User: The target is the Antitoxin Xre/MbcA/ParS-like toxin-binding domain-containing protein from Microbacterium.

Target sequence: MTGENTTTGESPLFGDDAARLGRDIVEQSIAHDIAAVRARLRELWTDPAIDVWLTSPNSHLDGARPIDVLALTGVETVMEAIDVEIAGGSR

Starting nanobody, numbered sequentially along the chain: QVQLVESGGGVVQPGRSLRLSCAASGFSFRRSLSGWYRQAPGKQRELVARINGISGIINYADSVKGRFTISRDNSKNTMYLQMNSLKPEDTAVYYCAAEVSYFDDEPKDYWGQGTQVTVSS

Here is the predicted structure of the unmutated complex.
Amino acid sequence: MTGENTTTGESPLFGDDAARLGRDIVEQSIAHDIAAVRARLRELWTDPAIDVWLTSPNSHLDGARPIDVLALTGVETVMEAIDVEIAGGSR
Amino acid sequence: QVQLVESGGGVVQPGRSLRLSCAASGFSFRRSLSGWYRQAPGKQRELVARINGISGIINYADSVKGRFTISRDNSKNTMYLQMNSLKPEDTAVYYCAAEVSYFDDEPKDYWGQGTQVTVSS
């Protein structure tokens, strides 16, 4: 099994105007999800603590940063990790 | 680690059908731009079909409209290409592809290894 990976600033796969609009929709959805998670965490933590948690490797997410999991797969898995943190994070 | 794995290719007679599958790991199709490309011998790789994971908007190449259907099963994180009424000109290596968005980095393109589809008598 092999995947290709590019690090260019613009995707050759989806470079037309319709693809750019579709990319904007995906990016806006990610931003919306981050804001929703931050709003949830503000009930418990300060903004600096939230930033640290979102950007730090997390063992409940197999070493991934919560903000990356949120971007890649959405809110559900991140909310589960938050619930573990609220319960004392002993897992 | 992002991975895309195609399956379902083969040799079929004109007029028959095949269904291609693309299983993804490391990201969700519902959070990406993804689709199918194909490359026939001596030709450039061309878009066949794509789907926006959030909006669900689908685009097809004119040459396949009405014959091919892109779809996905989010519970299996798998994208499909149903190819009906196959013609010899559909003969190509078919690639699953995705543009994956990251929070603090540029989107990155991923390709599968490809699966051969051959339409011949």

Expert: All structures and outcomes here are computed predictions, untested by experiment.

User: The first step changes the binder's CDR3: E to N at position 99 and D to T at position 109. E99 touches target F14 and salt-bridges R23; D109 hydrogen-bonds to target T6 and S11 and touches L13. Can this be regarded as beneficial for engaging the target?

Expert: No, it is predicted to be detrimental, so the parent sequence stays. The variant has no reliable placement. Losing those polar contacts may be responsible, but the two changes cannot be separated.

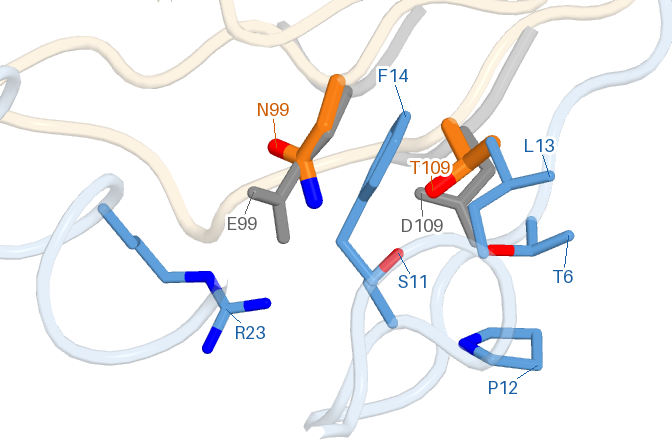
E to N at position 99 and D to T at position 109, overlaid on the parent's pose, with old side chains gray, new ones orange, and target residues including T6, S11 and R23 blue. These views use one predicted model apiece and draw its polar contacts as dashes; a bond that most other predictions lack is treated as absent in the text.

User: In CDR1, take S to T at position 28 and R to S at position 30. S28 makes a backbone hydrogen bond with target L72 and touches T73; R30 grazes target T73 and G74. How does this stack up against the parent sequence?

Expert: Roughly level in predicted binding, and neither change is kept. T28 preserves both contacts, while S30 makes no lasting ones, suggesting R30 contributes little.

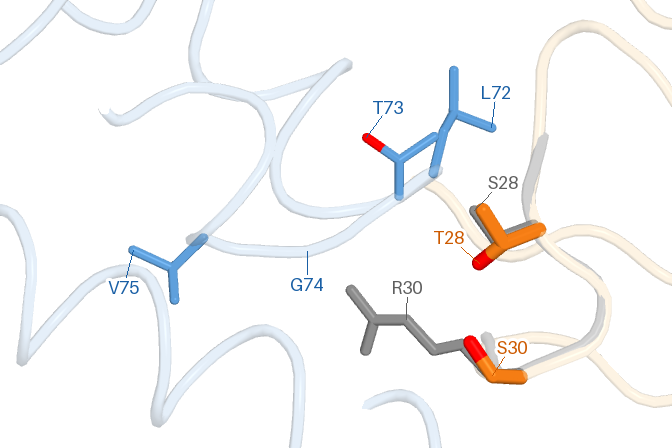
S to T at position 28 and R to S at position 30, beside target L72, T73 and G74.

User: S101 only brushes target V26, I30, A71 and L72, while D109 bonds to target T6 and S11. Does S to Y at position 101, with D to L at position 109, improve binding?

Expert: Yes, in the prediction, and both enter the parent sequence. Y101 lies against target R23, V26 and E27, and L109 against target P12 and L13. The added packing may outweigh the lost hydrogen bonds.

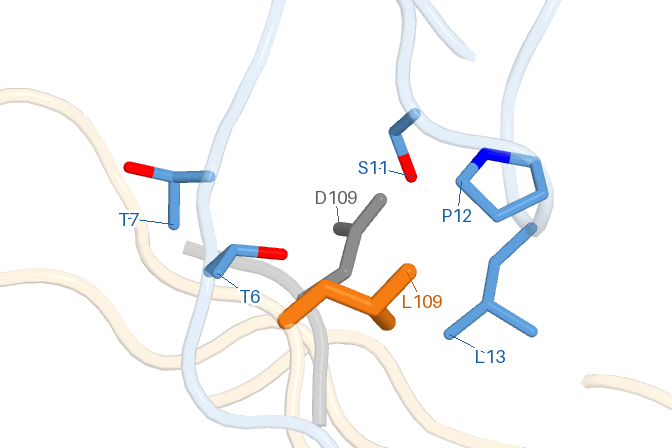
D to L at position 109, near target S11, P12 and L13.

User: Binder F27 rests on target L72. Can F to M at position 27 be considered beneficial?

Expert: No, it is predicted to be highly detrimental, so F27 stays. No dependable binding arrangement emerges. Flexible methionine may be unable to replace the ring's packing or its support of CDR1.

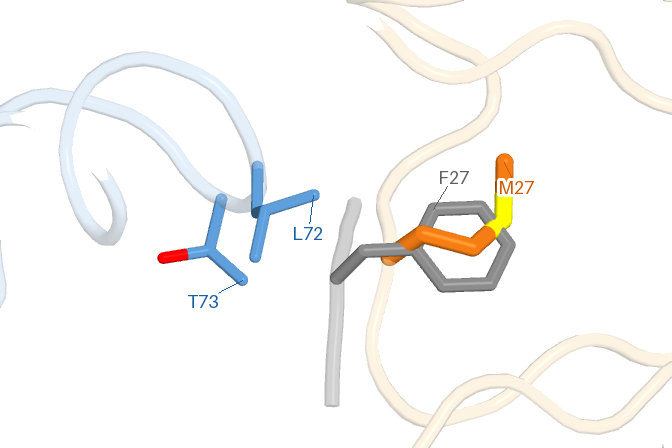
F to M at position 27, beside target L72 and T73.

User: Binder R31 salt-bridges target D33, hydrogen-bonds to S29 and the L70 backbone, and touches I30, L72, T73 and G74. How does R to Y at position 31 compare with the parent sequence?

Expert: Far behind in predicted binding, and it is dropped. Its placement is uncertain, probably because tyrosine cannot reproduce arginine's charge and multiple hydrogen bonds.

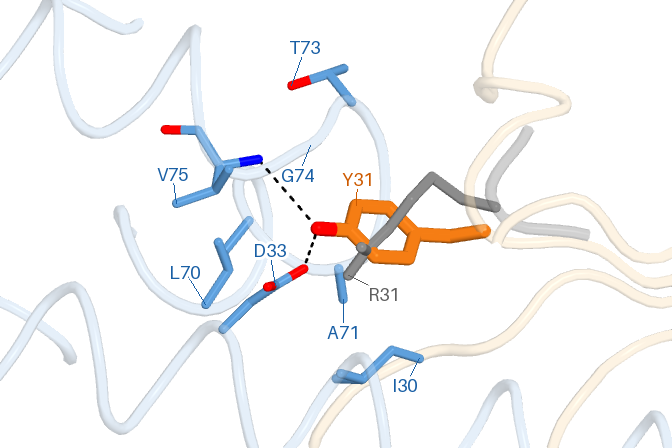
R to Y at position 31, near target I30, D33 and L70.

User: Does R to T at position 31, with F to W at position 103, improve binding? R31 holds that network around target D33, and F103 contacts target I34 and I67.

Expert: No, predicted binding is much worse, and both are discarded. The variant finds no convincing fit. Threonine is probably too short for the network; tryptophan's own effect is unknown.

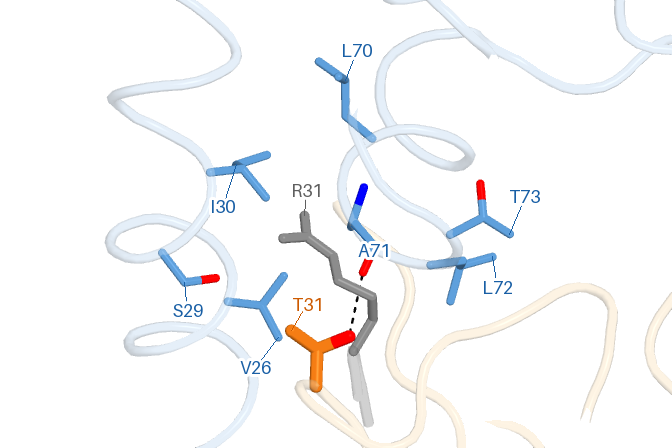
R to T at position 31, near target S29, I30 and L70.

User: Next come R to S at position 31, replacing the same arginine, and S to Y at position 55, where the serine skims target I25. Can these be regarded as beneficial?

Expert: No, they are modelled as strongly detrimental, and neither is kept. Again there is no reliable placement. Losing R31 is the common thread, though Y55 could contribute.

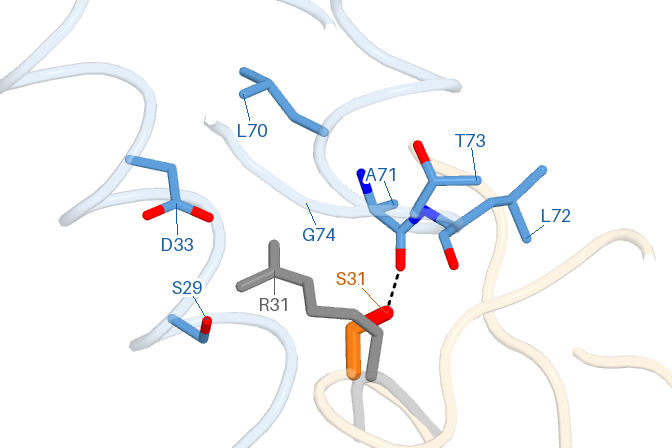
R to S at position 31, near target S29, D33 and L70.

User: S28 bonds to target L72 and touches T73; R30 grazes target T73 and E76. How does S to G at position 28, with R to Y at position 30, stack up?

Expert: Roughly level in the prediction, so the parent sequence stands. G28 loses the T73 contact but keeps the backbone bond, which needs no side chain. Y30 finds no stable partner.

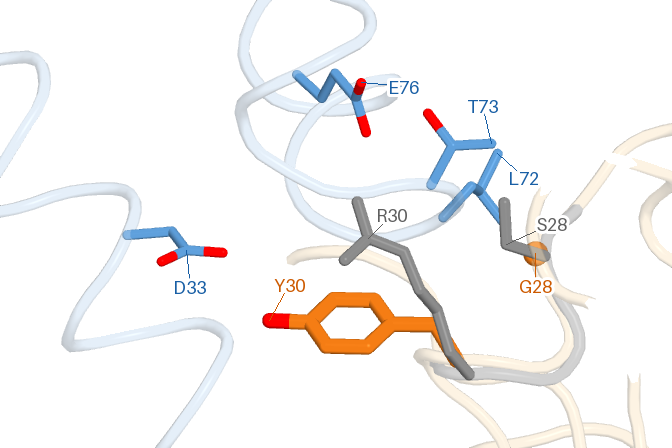
S to G at position 28 and R to Y at position 30, near target L72, T73 and E76.

User: In CDR2, N52 hydrogen-bonds to the backbone of target G22. Does N to L at position 52 improve binding?

Expert: Yes, predicted binding improves greatly, and L52 joins the parent sequence. It nestles against target F14 and A19. This nonpolar patch apparently rewards hydrophobic packing more than the hydrogen bond.

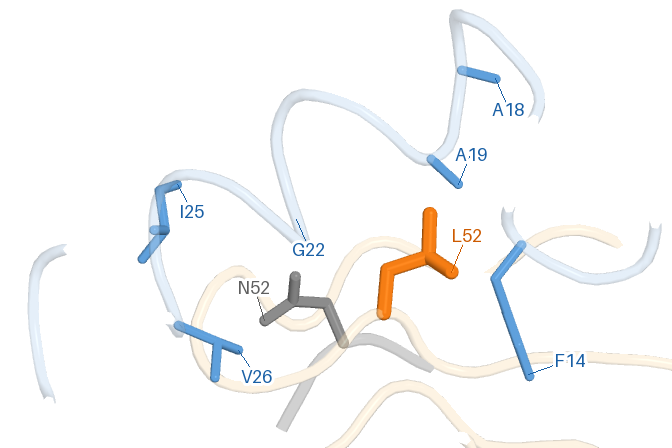
N to L at position 52, near target F14, A19 and G22.

User: In this new parent sequence, R31 still engages target S29, D33 and the L70 and A71 backbones. Can R to Y at position 31 be regarded as beneficial here?

Expert: No, it is again predicted to be highly detrimental, so R31 stays. No trustworthy fit appears, suggesting L52 cannot compensate for the lost network.

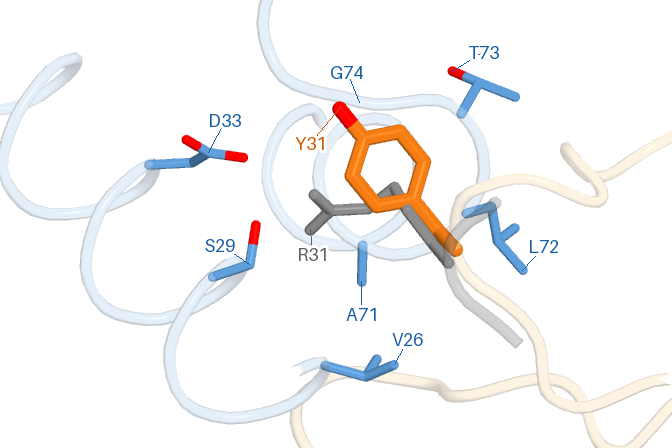
R to Y at position 31, near target S29, D33 and A71.

User: Binder L109 touches target L13. How does the reversal, L to D at position 109, compare with the parent sequence?

Expert: Roughly level in predicted binding, and L109 remains. Aspartate also touches L13. This suggests that Y101 supplies most of the earlier paired gain.

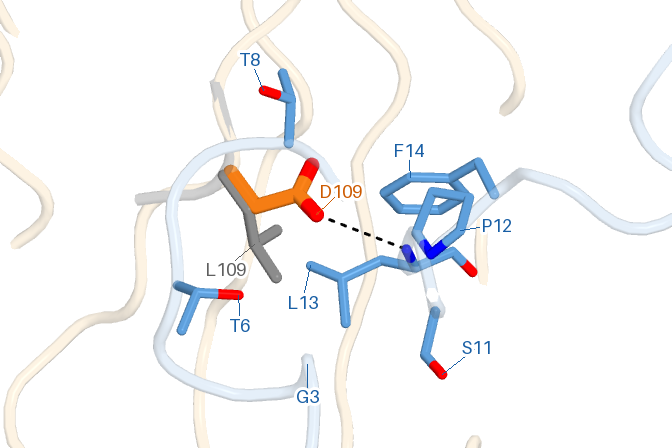
L to D at position 109, near target S11, P12 and L13.

User: V100 grazes target L72, and D105 has no lasting target contact. Does V to L at position 100, with D to R at position 105, improve binding?

Expert: Yes, as modelled, and both are carried forward. L100 packs against target L72, and R105 salt-bridges target D68 despite the like charge of nearby R65. Binder Y102 and F103 also gain contacts with target D68 and I30, respectively. Longer reach, charge pairing or both could explain the gain.

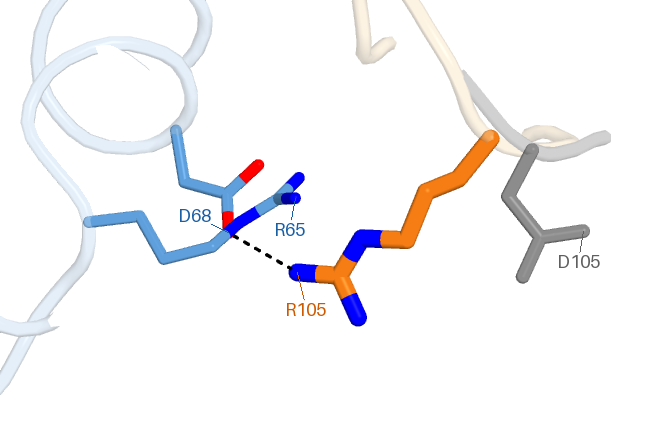
D to R at position 105, beside target R65 and D68.

User: Binder Y101 lies across R23, V26 and E27 on a target helix. Can Y to N at position 101 be considered beneficial?

Expert: No, it is predicted to be very detrimental, so Y101 stays. Asparagine retains only the V26 contact, suggesting that the ring's broad coverage matters.

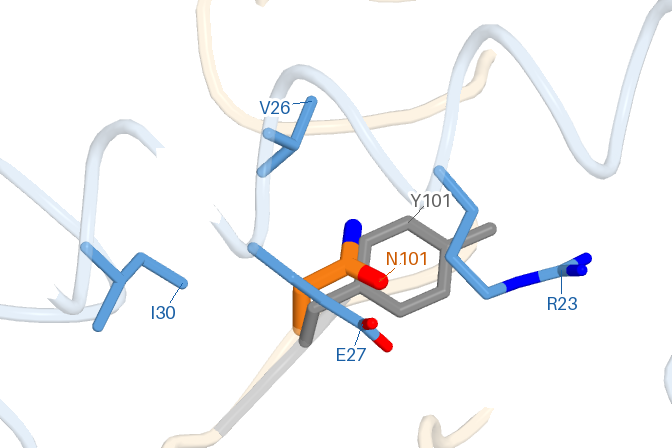
Y to N at position 101, beside target R23, V26 and E27.

User: Binder I54 touches target I25 and V26. How does I to N at position 54 stack up?

Expert: Roughly level by prediction, and it is not adopted. N54 has no persistent target contact, so this packing seems dispensable.

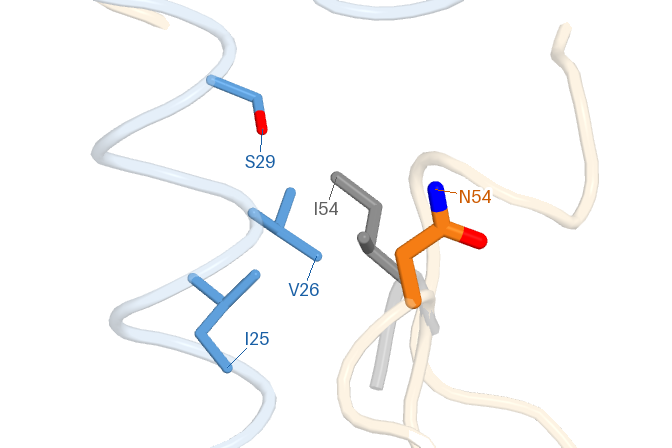
I to N at position 54, near target I25, V26 and S29.

User: Y101 covers target R23, V26 and E27, while R105 pairs with target D68. Does Y to R at position 101, with R to V at position 105, improve binding?

Expert: No, predicted binding is far worse, and the parent sequence stays. R101 touches target V26 and salt-bridges E27 but leaves R23, while V105 loses hold of the target. The new salt bridge apparently cannot offset the combined losses.

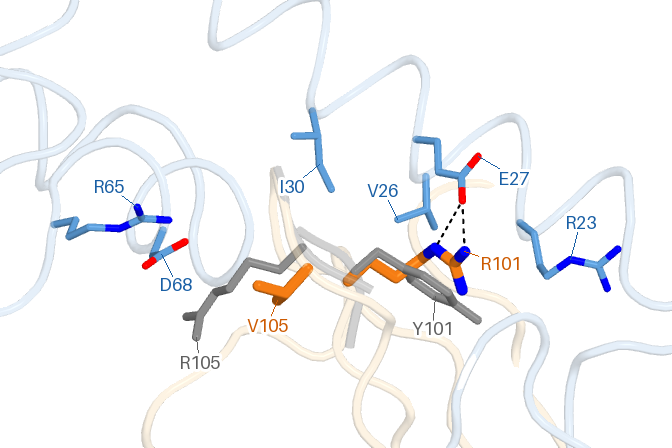
Y to R at position 101 and R to V at position 105, near target R23, E27 and D68.

User: Binder D104 salt-bridges target R65 but sits near the target's negatively charged D68. Can D to I at position 104 be regarded as beneficial?

Expert: No, it is predicted to be detrimental, so D104 remains. I104 makes no stable target contact. The salt bridge probably outweighs any repulsion from D68.

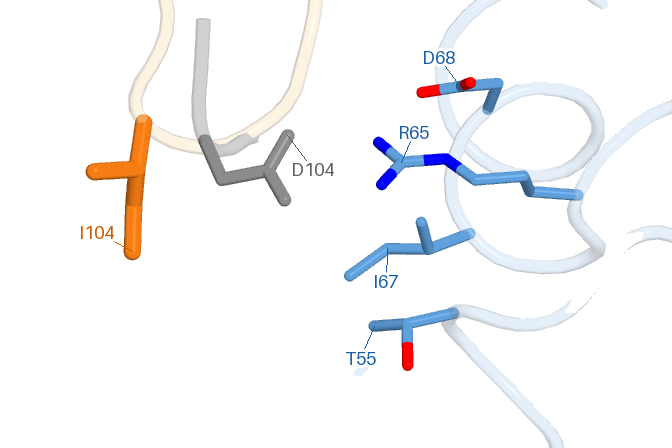
D to I at position 104, near target R65, I67 and D68.

User: Which design is best overall, and what does this target want?

Expert: The best carries L52, L100, Y101, R105 and L109, with a confidently modelled interface and far better predicted binding than the start: QVQLVESGGGVVQPGRSLRLSCAASGFSFRRSLSGWYRQAPGKQRELVARILGISGIINYADSVKGRFTISRDNSKNTMYLQMNSLKPEDTAVYYCAAELYYFDREPKLYWGQGTQVTVSS

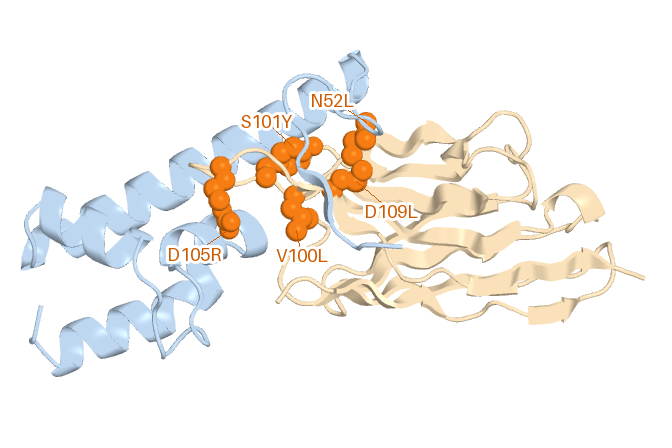
The final complex, with the target pale blue, the binder pale orange and side chains differing from the start as orange spheres.

The predictions favor arginine at binder position 31, engaging target S29, D33 and nearby backbone. They favor aromatic rings at binder positions 27 and 101, against target L72 and the R23 to E27 stretch respectively, and leucine at 52 against target F14 and A19. Acidic binder D104 suits target R65, while binder L100 and R105, favored as a pair, meet target L72 and D68.

Binder positions 28, 30, 54 and 109 appear more tolerant. The predictions argue against replacing binder R31, removing either ring or losing D104's charge, and, more tentatively, against disturbing E99.